The target was the pyocin activator protein PrtN.

Target sequence: MNTQFALLAQYETTTIPLKDVCEEFFGVKKNTAEQQAKAGTFPVPTFKLRDSERSPTLIHVSDLAEYIDARYKQAKEEWTAVNTPAA

Starting nanobody, numbered sequentially along its chain: QVQLQESGGGLVQAGGSLRLSCTTSGFTSSLKLVSWFRQAPGEEREFVGAIIPKHGYTDYADSVKGRFTISRDNAKNTFYLQMNSLKTEDTAVYYCAAMTKASVYRLGLEAYDYWGQGTQVTVSS

A model of the two together, with the target as the first chain:
């Protein structure tokens, strides 16, 4: 089972509210995450379904999955470099 | 009490087809994920495929993609694994498994709280 499918099962939506994942996966509080989204500096794309400040800021599940997988790949490469005997 | 029951296993010739059923009962909460696993003798349990009941999204292991299809009959509380173009390496005990809480942090067998007893599928050459 891949990361995107696990996230789909967990959140049961393709469009996840930024506030629901920002602390857990990105280490930033809700207000900081919203400021980064408005500034275009949040690590993954964010969007709103409606043109309203009260509309929730969202992340697509595929972009969250890609972010998680990229962090894992990088960490695994670093771990392997330290823990693999030189040939 | 939550229960899963597989049925539909049997002997089939290579190239043939078989449909397995997983009947669910006793659930007071929504199932988040229903998956099929298989285990050949001397092997570890292997992921086959999964369905998210709420939305019908499916995912499959590469070894079965294009040959196996998972579906749901909402009226009968039953999930199906349609197995086509069967190969001798598909011989295994097939299990359905389910979880009522899903997490990206729990992706292995330990994530499944409910398991059926298994049904034997034997593919002869």
């Amino acid at each position: 089972m891949n990361t995107q499918f696990a996230l789909l099962a967990q959140y049961e939506t393709t469009t996840i509210p930024l506030k629901d994942v920002c602390e857990e996966f990105f280490g930033v509080k809700k207000n900081t995450a919203e400021q980064q989204a408005k500034a275009g500096t949040f690590p993954v794309p964010t969007f709103k379904l409606r043109d309203s400040e009260r509309s929730p800021t969202l992340i697509h599940v595929s972009d969250l999955a890609e972010y998680i997988d990229a962090r894992y790949k990088q960490a695994k490469e670093e771990w392997t470099a330290v823990n693999t005997p030189a040939a | 009490q939550v229960q899963l029951q597989e049925s539909g296993g049997g002997l089939v010739q290579a190239g043939g087809s078989l449909r397995l059923s997983c009947t669910t009962s006793g659930f007071t909460s929504s199932l988040k994920l229903v998956s099929w696993f298989r285990q050949a003798p001397g092997e570890e349990r292997e992921f086959v495929g999964a369905i998210i009941p709420k939305h019908g999204y499916t995912d499959y292991a590469d070894s079965v993609k294009g040959r196996f299809t998972i579906s749901r009959d909402n009226a009968k509380n039953t999930f199906y694994l349609q197995m086509n173009s069967l190969k001798t390496e598909d011989t295994a005990v097939y299990y359905c498994a389910a979880m009522t809480k899903a997490s990206v942090y729990r992706l292995g067998l330990e994530a499944y709280d409910y398991w059926g007893q298994g049904t034997q599928v034997t593919v002869s050459s």

Everything said here about structures and binding comes from computational prediction rather than measurement.

## Step 1: positions 52, 59 and 102

Changing the binder's I to M at position 52, D to V at position 59 and A to L at position 102 was predicted to impair binding severely. In the parent (the best design so far), I52 lay against target F5, L8 and A9, D59 hydrogen-bonded to target N2, and A102 touched target A9 and Q10. The variant could not be placed reliably, leaving the cause unresolved.

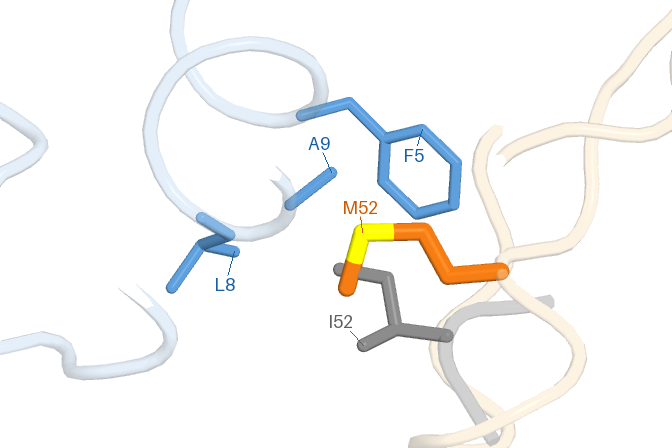
I to M at position 52, with the old side chain gray, the new one orange, and target F5, L8 and A9 blue. Throughout, dashed lines are the polar contacts of just the one model drawn; the text counts only contacts that most of the models share.

## Step 2: position 102

With A to Q at position 102 alone, the modelled interaction got weaker. No trustworthy arrangement emerged, but a longer, polar side chain may fit poorly where alanine met target A9 and Q10.

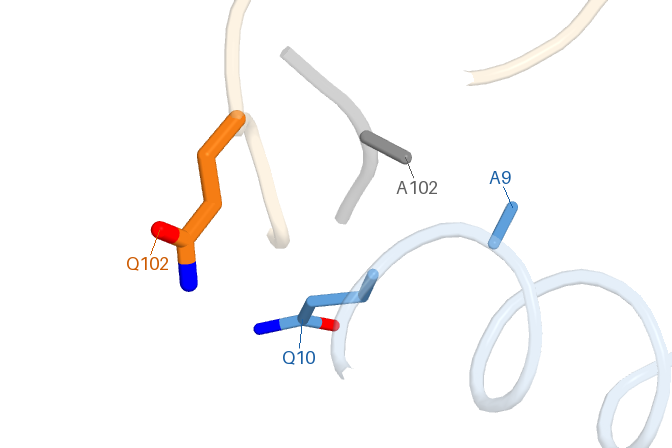
A to Q at position 102, overlaid on the parent's pose beside target A9 and Q10.

## Step 3: position 103

S to H at position 103 strengthened the modelled interaction, and this variant became the parent. Serine had only grazed target Q10, whereas histidine rested against it and hydrogen-bonded to target E24, probably helped by its longer reach and polar ring. Binder V104 and L107 also gained contact with target A6 and M1, respectively.

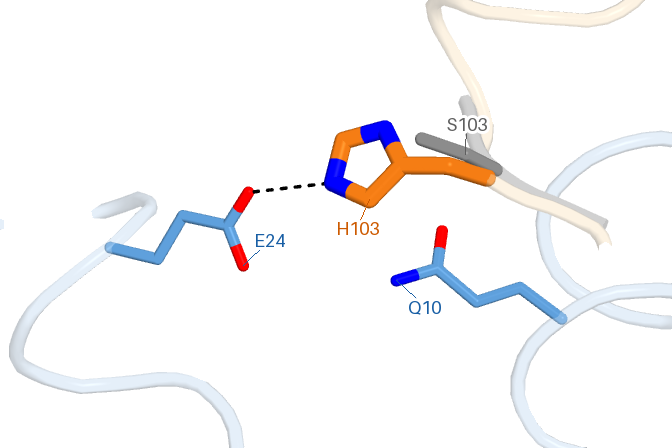
S to H at position 103, with target Q10 and E24.

## Step 4: position 54

K to W at position 54 was predicted to impair binding. Lysine had formed a salt bridge with target E12, while tryptophan touched target L8, E12 and T13 and hydrogen-bonded to the L8 backbone. However, binder H55 lost target E12 and binder Y57 lost target L8, suggesting that the bulky ring displaced its neighbours.

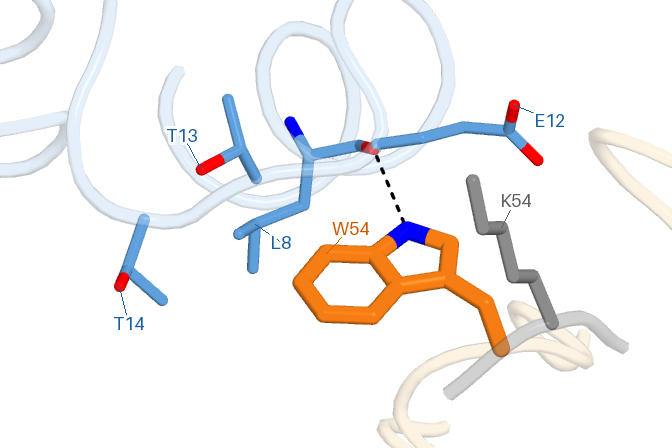
K to W at position 54, with target L8, E12, T13 and T14.

## Step 5: positions 102 and 112

After A to L at position 102 and Y to K at position 112, the modelled interaction was much weaker. A102 had sat against target A9, while Y112 scarcely reached target M1. Crowding at 102 would agree with step 2, but the variant had no dependable pose and neither edit was isolated.

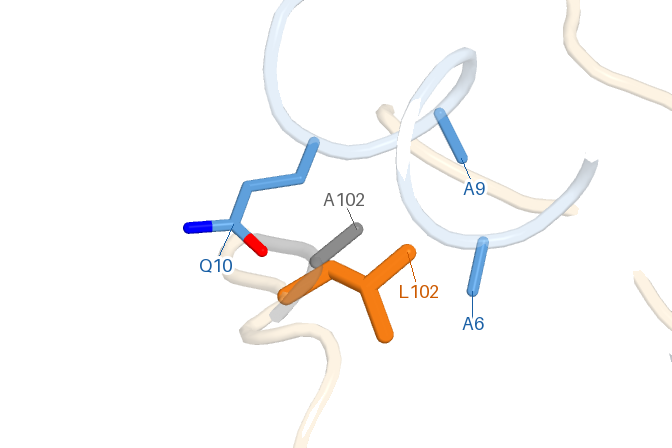
A to L at position 102, with target A6, A9 and Q10.

## Step 6: positions 55 and 102

H to L at position 55 and A to V at position 102 together improved predicted binding, and both were carried forward. Leucine gave up histidine's hydrogen bond to the target E12 backbone but touched both L8 and E12. Valine reached target Q10 as well as A9. Better nonpolar packing plausibly outweighed the polar losses, which included binder K32's salt bridge to target E12.

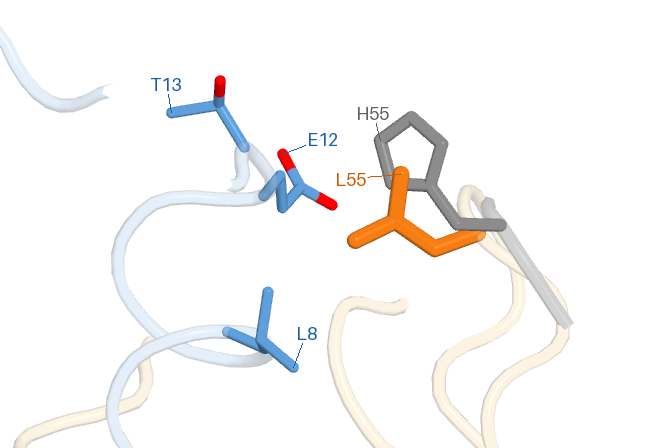
H to L at position 55, with target L8, E12 and T13.

## Step 7: positions 57 and 107

The modelled interaction weakened with Y to G at position 57 and L to G at position 107. Tyrosine had covered target L8, and leucine target M1. Glycine, lacking a side chain, preserved neither contact and may also have loosened the loops.

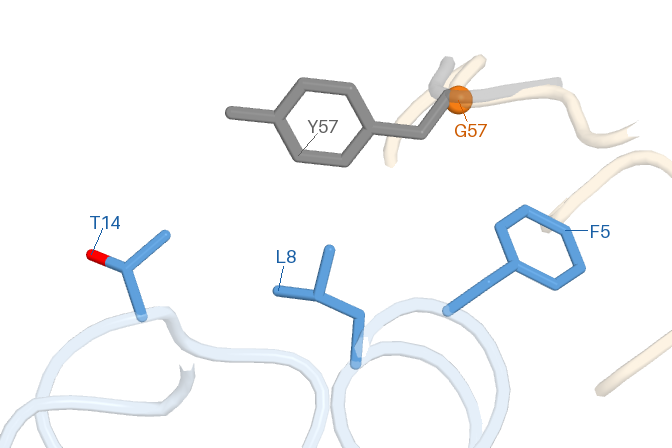
Y to G at position 57, with target F5, L8 and T14.

## Step 8: positions 32, 55 and 103

Combining K to Y at position 32, L to N at position 55 and H to Q at position 103 greatly impaired predicted binding. Tyrosine only skimmed target E12, asparagine lost leucine's hold on target L8 and E12, and glutamine lacked histidine's hydrogen bond to target E24. Any of these losses could have contributed.

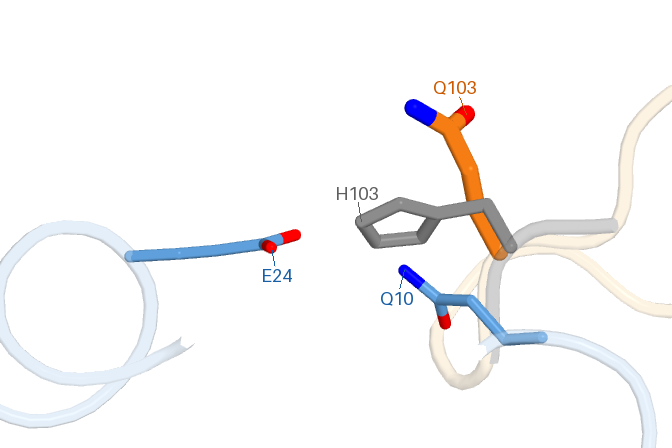
H to Q at position 103, with target Q10 and E24.

## Step 9: positions 52 and 103

I to Y at position 52 with H to M at position 103 left the modelled interaction far weaker. Tyrosine gained a hydrogen bond to target E12 but lost isoleucine's contact with target L8. Methionine, whose side chain cannot donate a hydrogen bond, lost the link to target E24 and hardly met Q10.

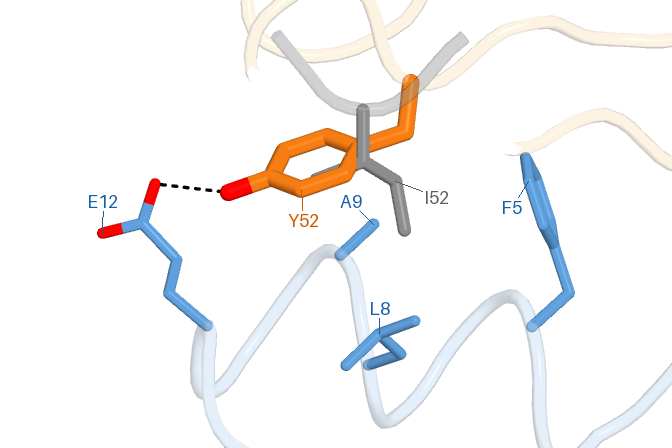
I to Y at position 52, with target F5, L8, A9 and E12.

## Step 10: positions 52, 59 and 102

I to V at position 52, D to V at position 59 and V to Y at position 102 were predicted to impair binding sharply. The parent's residues had engaged target N2, F5 and L8 through Q10. No reliable complex was obtained, so crowding by tyrosine remained only one possible explanation.

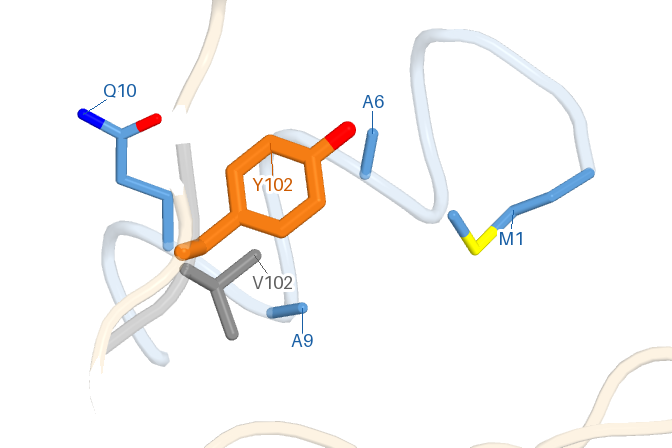
V to Y at position 102, with target M1, A6, A9 and Q10.

## Step 11: positions 55 and 104

With L to R at position 55 and V to L at position 104, the modelled interaction got much weaker. Arginine traded leucine's packing for a hydrogen bond to the target E12 backbone. Residue 104 lost target T3 and its own backbone hydrogen bond to target Q10, while binder H103 lost its bond to target E24. The larger side chain may have shifted this loop, CDR3.

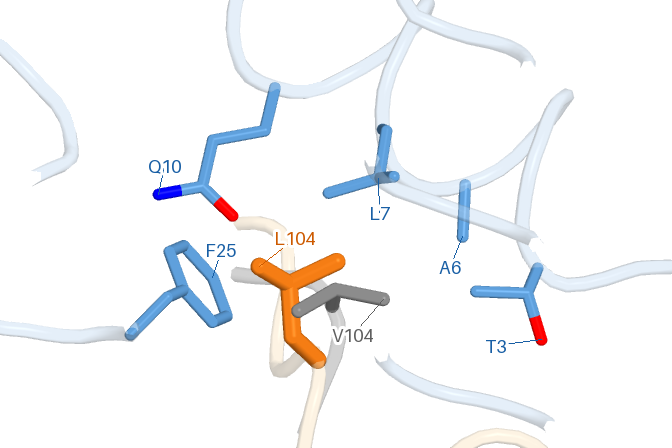
V to L at position 104, with target T3, A6, L7, Q10 and F25.

## Step 12: positions 59, 105 and 110

D to W at position 59, Y to F at position 105 and E to D at position 110 were predicted to improve binding, giving a new parent. Tryptophan replaced aspartate's hydrogen bond to the target N2 backbone with broad contact across M1, N2 and F5. Phenylalanine settled against target F25 and I68, where tyrosine had merely brushed I68. Residue 110 made no lasting contact either way, so aromatic packing was the likelier cause, though no edit was isolated.

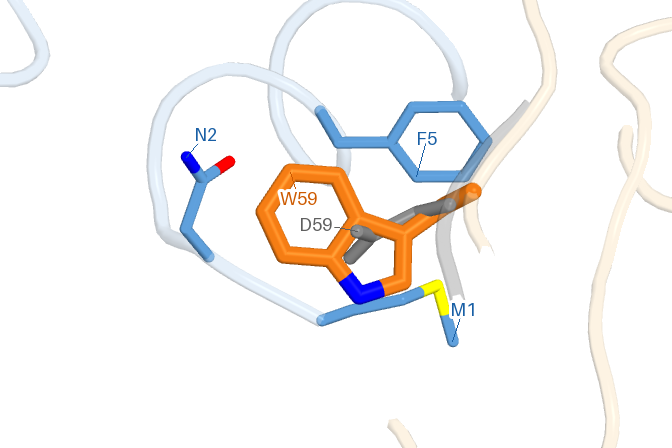
D to W at position 59, with target M1, N2 and F5.

## Step 13: positions 33, 52 and 59

L to M at position 33, I to W at position 52 and W to N at position 59 greatly weakened the modelled interaction. Methionine kept leucine's partners, but asparagine lost target M1 while hydrogen-bonding to the N2 backbone. W52 extended to target E12 and may have crowded binder K32, K54 and L55, which all lost packing.

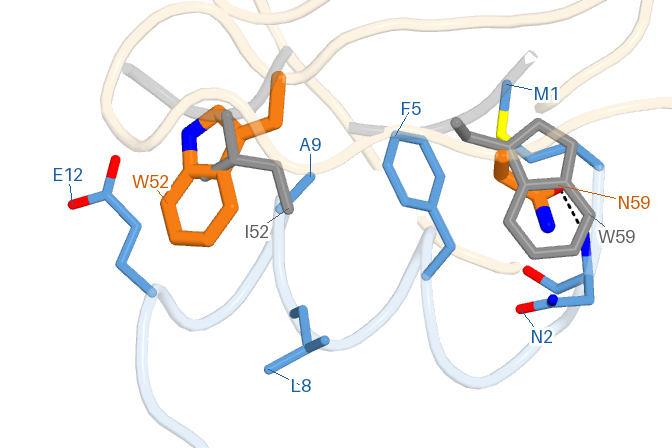
I to W at position 52 and W to N at position 59, with target M1, N2, F5, L8, A9 and E12.

## Step 14: position 102

On its own, V to K at position 102 severely impaired predicted binding. Lysine left target A9 and Q10 for Y11, and binder H103 lost its grip on target Q10 and E24. A long, charged side chain apparently could not occupy valine's place.

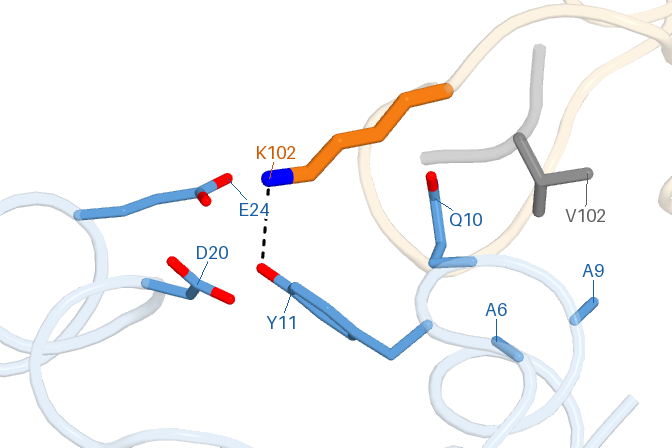
V to K at position 102, with target A9, Q10, Y11 and E24.

## Step 15: position 33

L to I at position 33 made the modelled interaction weaker. Isoleucine kept target M1 but exchanged F5 for A9. Since these side chains are the same size, the branching of leucine probably suited F5 better.

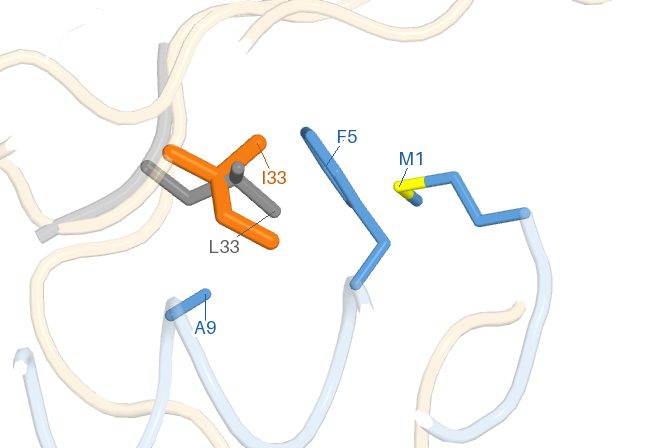
L to I at position 33, with target M1, F5 and A9.

## Step 16: position 102

V to T at position 102 was predicted to impair binding. Threonine hydrogen-bonded to the target A9 backbone but lost valine's packing against A9 and Q10, and binder F105 lost target F25. Their similar shapes suggested that nonpolar character mattered here as well as size.

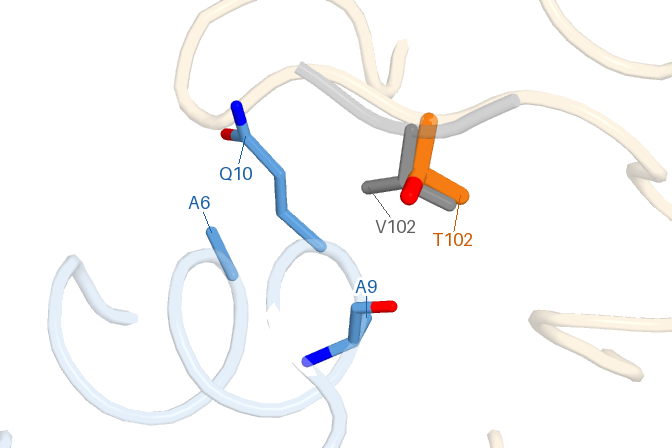
V to T at position 102, with target A6, A9 and Q10.

## Step 17: positions 55, 102 and 104

Following L to T at position 55, V to F at position 102 and V to F at position 104, the modelled interaction became far weaker. F102 additionally reached target M1 and A6, and F104 reached target I68. Yet threonine lost target L8, binder F47 lost target M1, and binder H103 lost its hydrogen bond to target E24. The rings may have gained contact at their neighbours' expense.

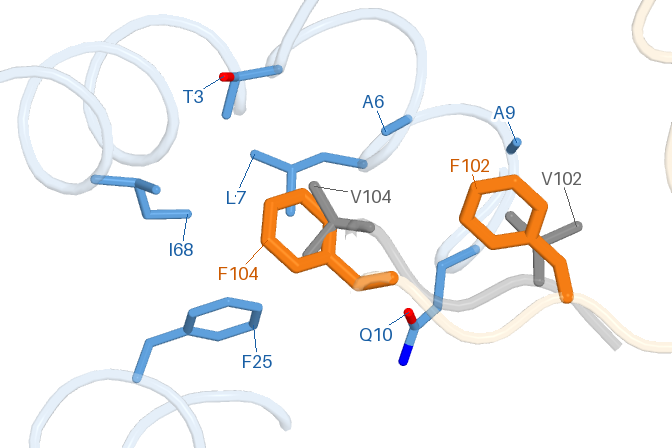
V to F at positions 102 and 104, with target A6, L7, A9, Q10, F25 and I68.

## The resulting design

The step 12 variant was the best overall, with predicted binding far stronger than the start's. It carried the edits from steps 3, 6 and 12, giving L55, W59, V102, H103, F105 and D110.

Final sequence: QVQLQESGGGLVQAGGSLRLSCTTSGFTSSLKLVSWFRQAPGEEREFVGAIIPKLGYTWYADSVKGRFTISRDNAKNTFYLQMNSLKTEDTAVYYCAAMTKVHVFRLGLDAYDYWGQGTQVTVSS

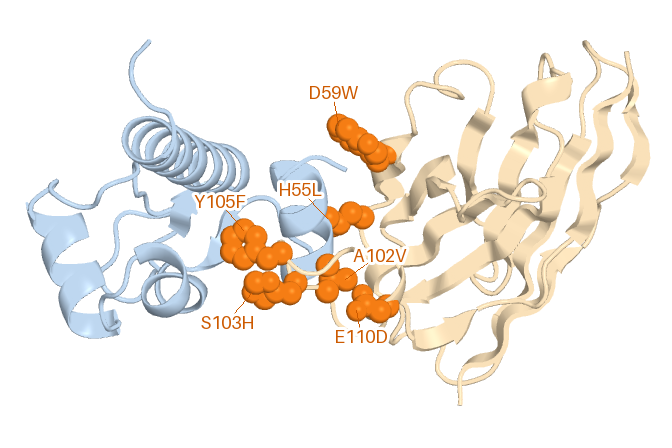
The final complex, with the target pale blue, the binder pale orange, and side chains that differ from the start as orange spheres.

## What PrtN wants from a binder

The predictions favored closely fitted nonpolar cover over the target's N-terminal region: binder L33 and W59 against target M1 and F5, binder I52 against target F5, L8 and A9, and binder L55 and Y57 against target L8. In CDR3, they favored compact, nonpolar valines at 102 and 104, histidine at 103 to hydrogen-bond with target E24, and phenylalanine at 105 against target F25 and I68. Single edits supported the choices at 33, 102 and 103, and lysine over tryptophan at 54; the others rested on combined edits.

The models argued against long, bulky or polar residues at 102 and, less directly, against larger residues at 52 and 104 or glycine at 57 and 107. Salt bridges to target E12 repeatedly appeared in variants with weaker predicted binding, so they seemed a poor trade for snug packing and the hydrogen bond from binder H103.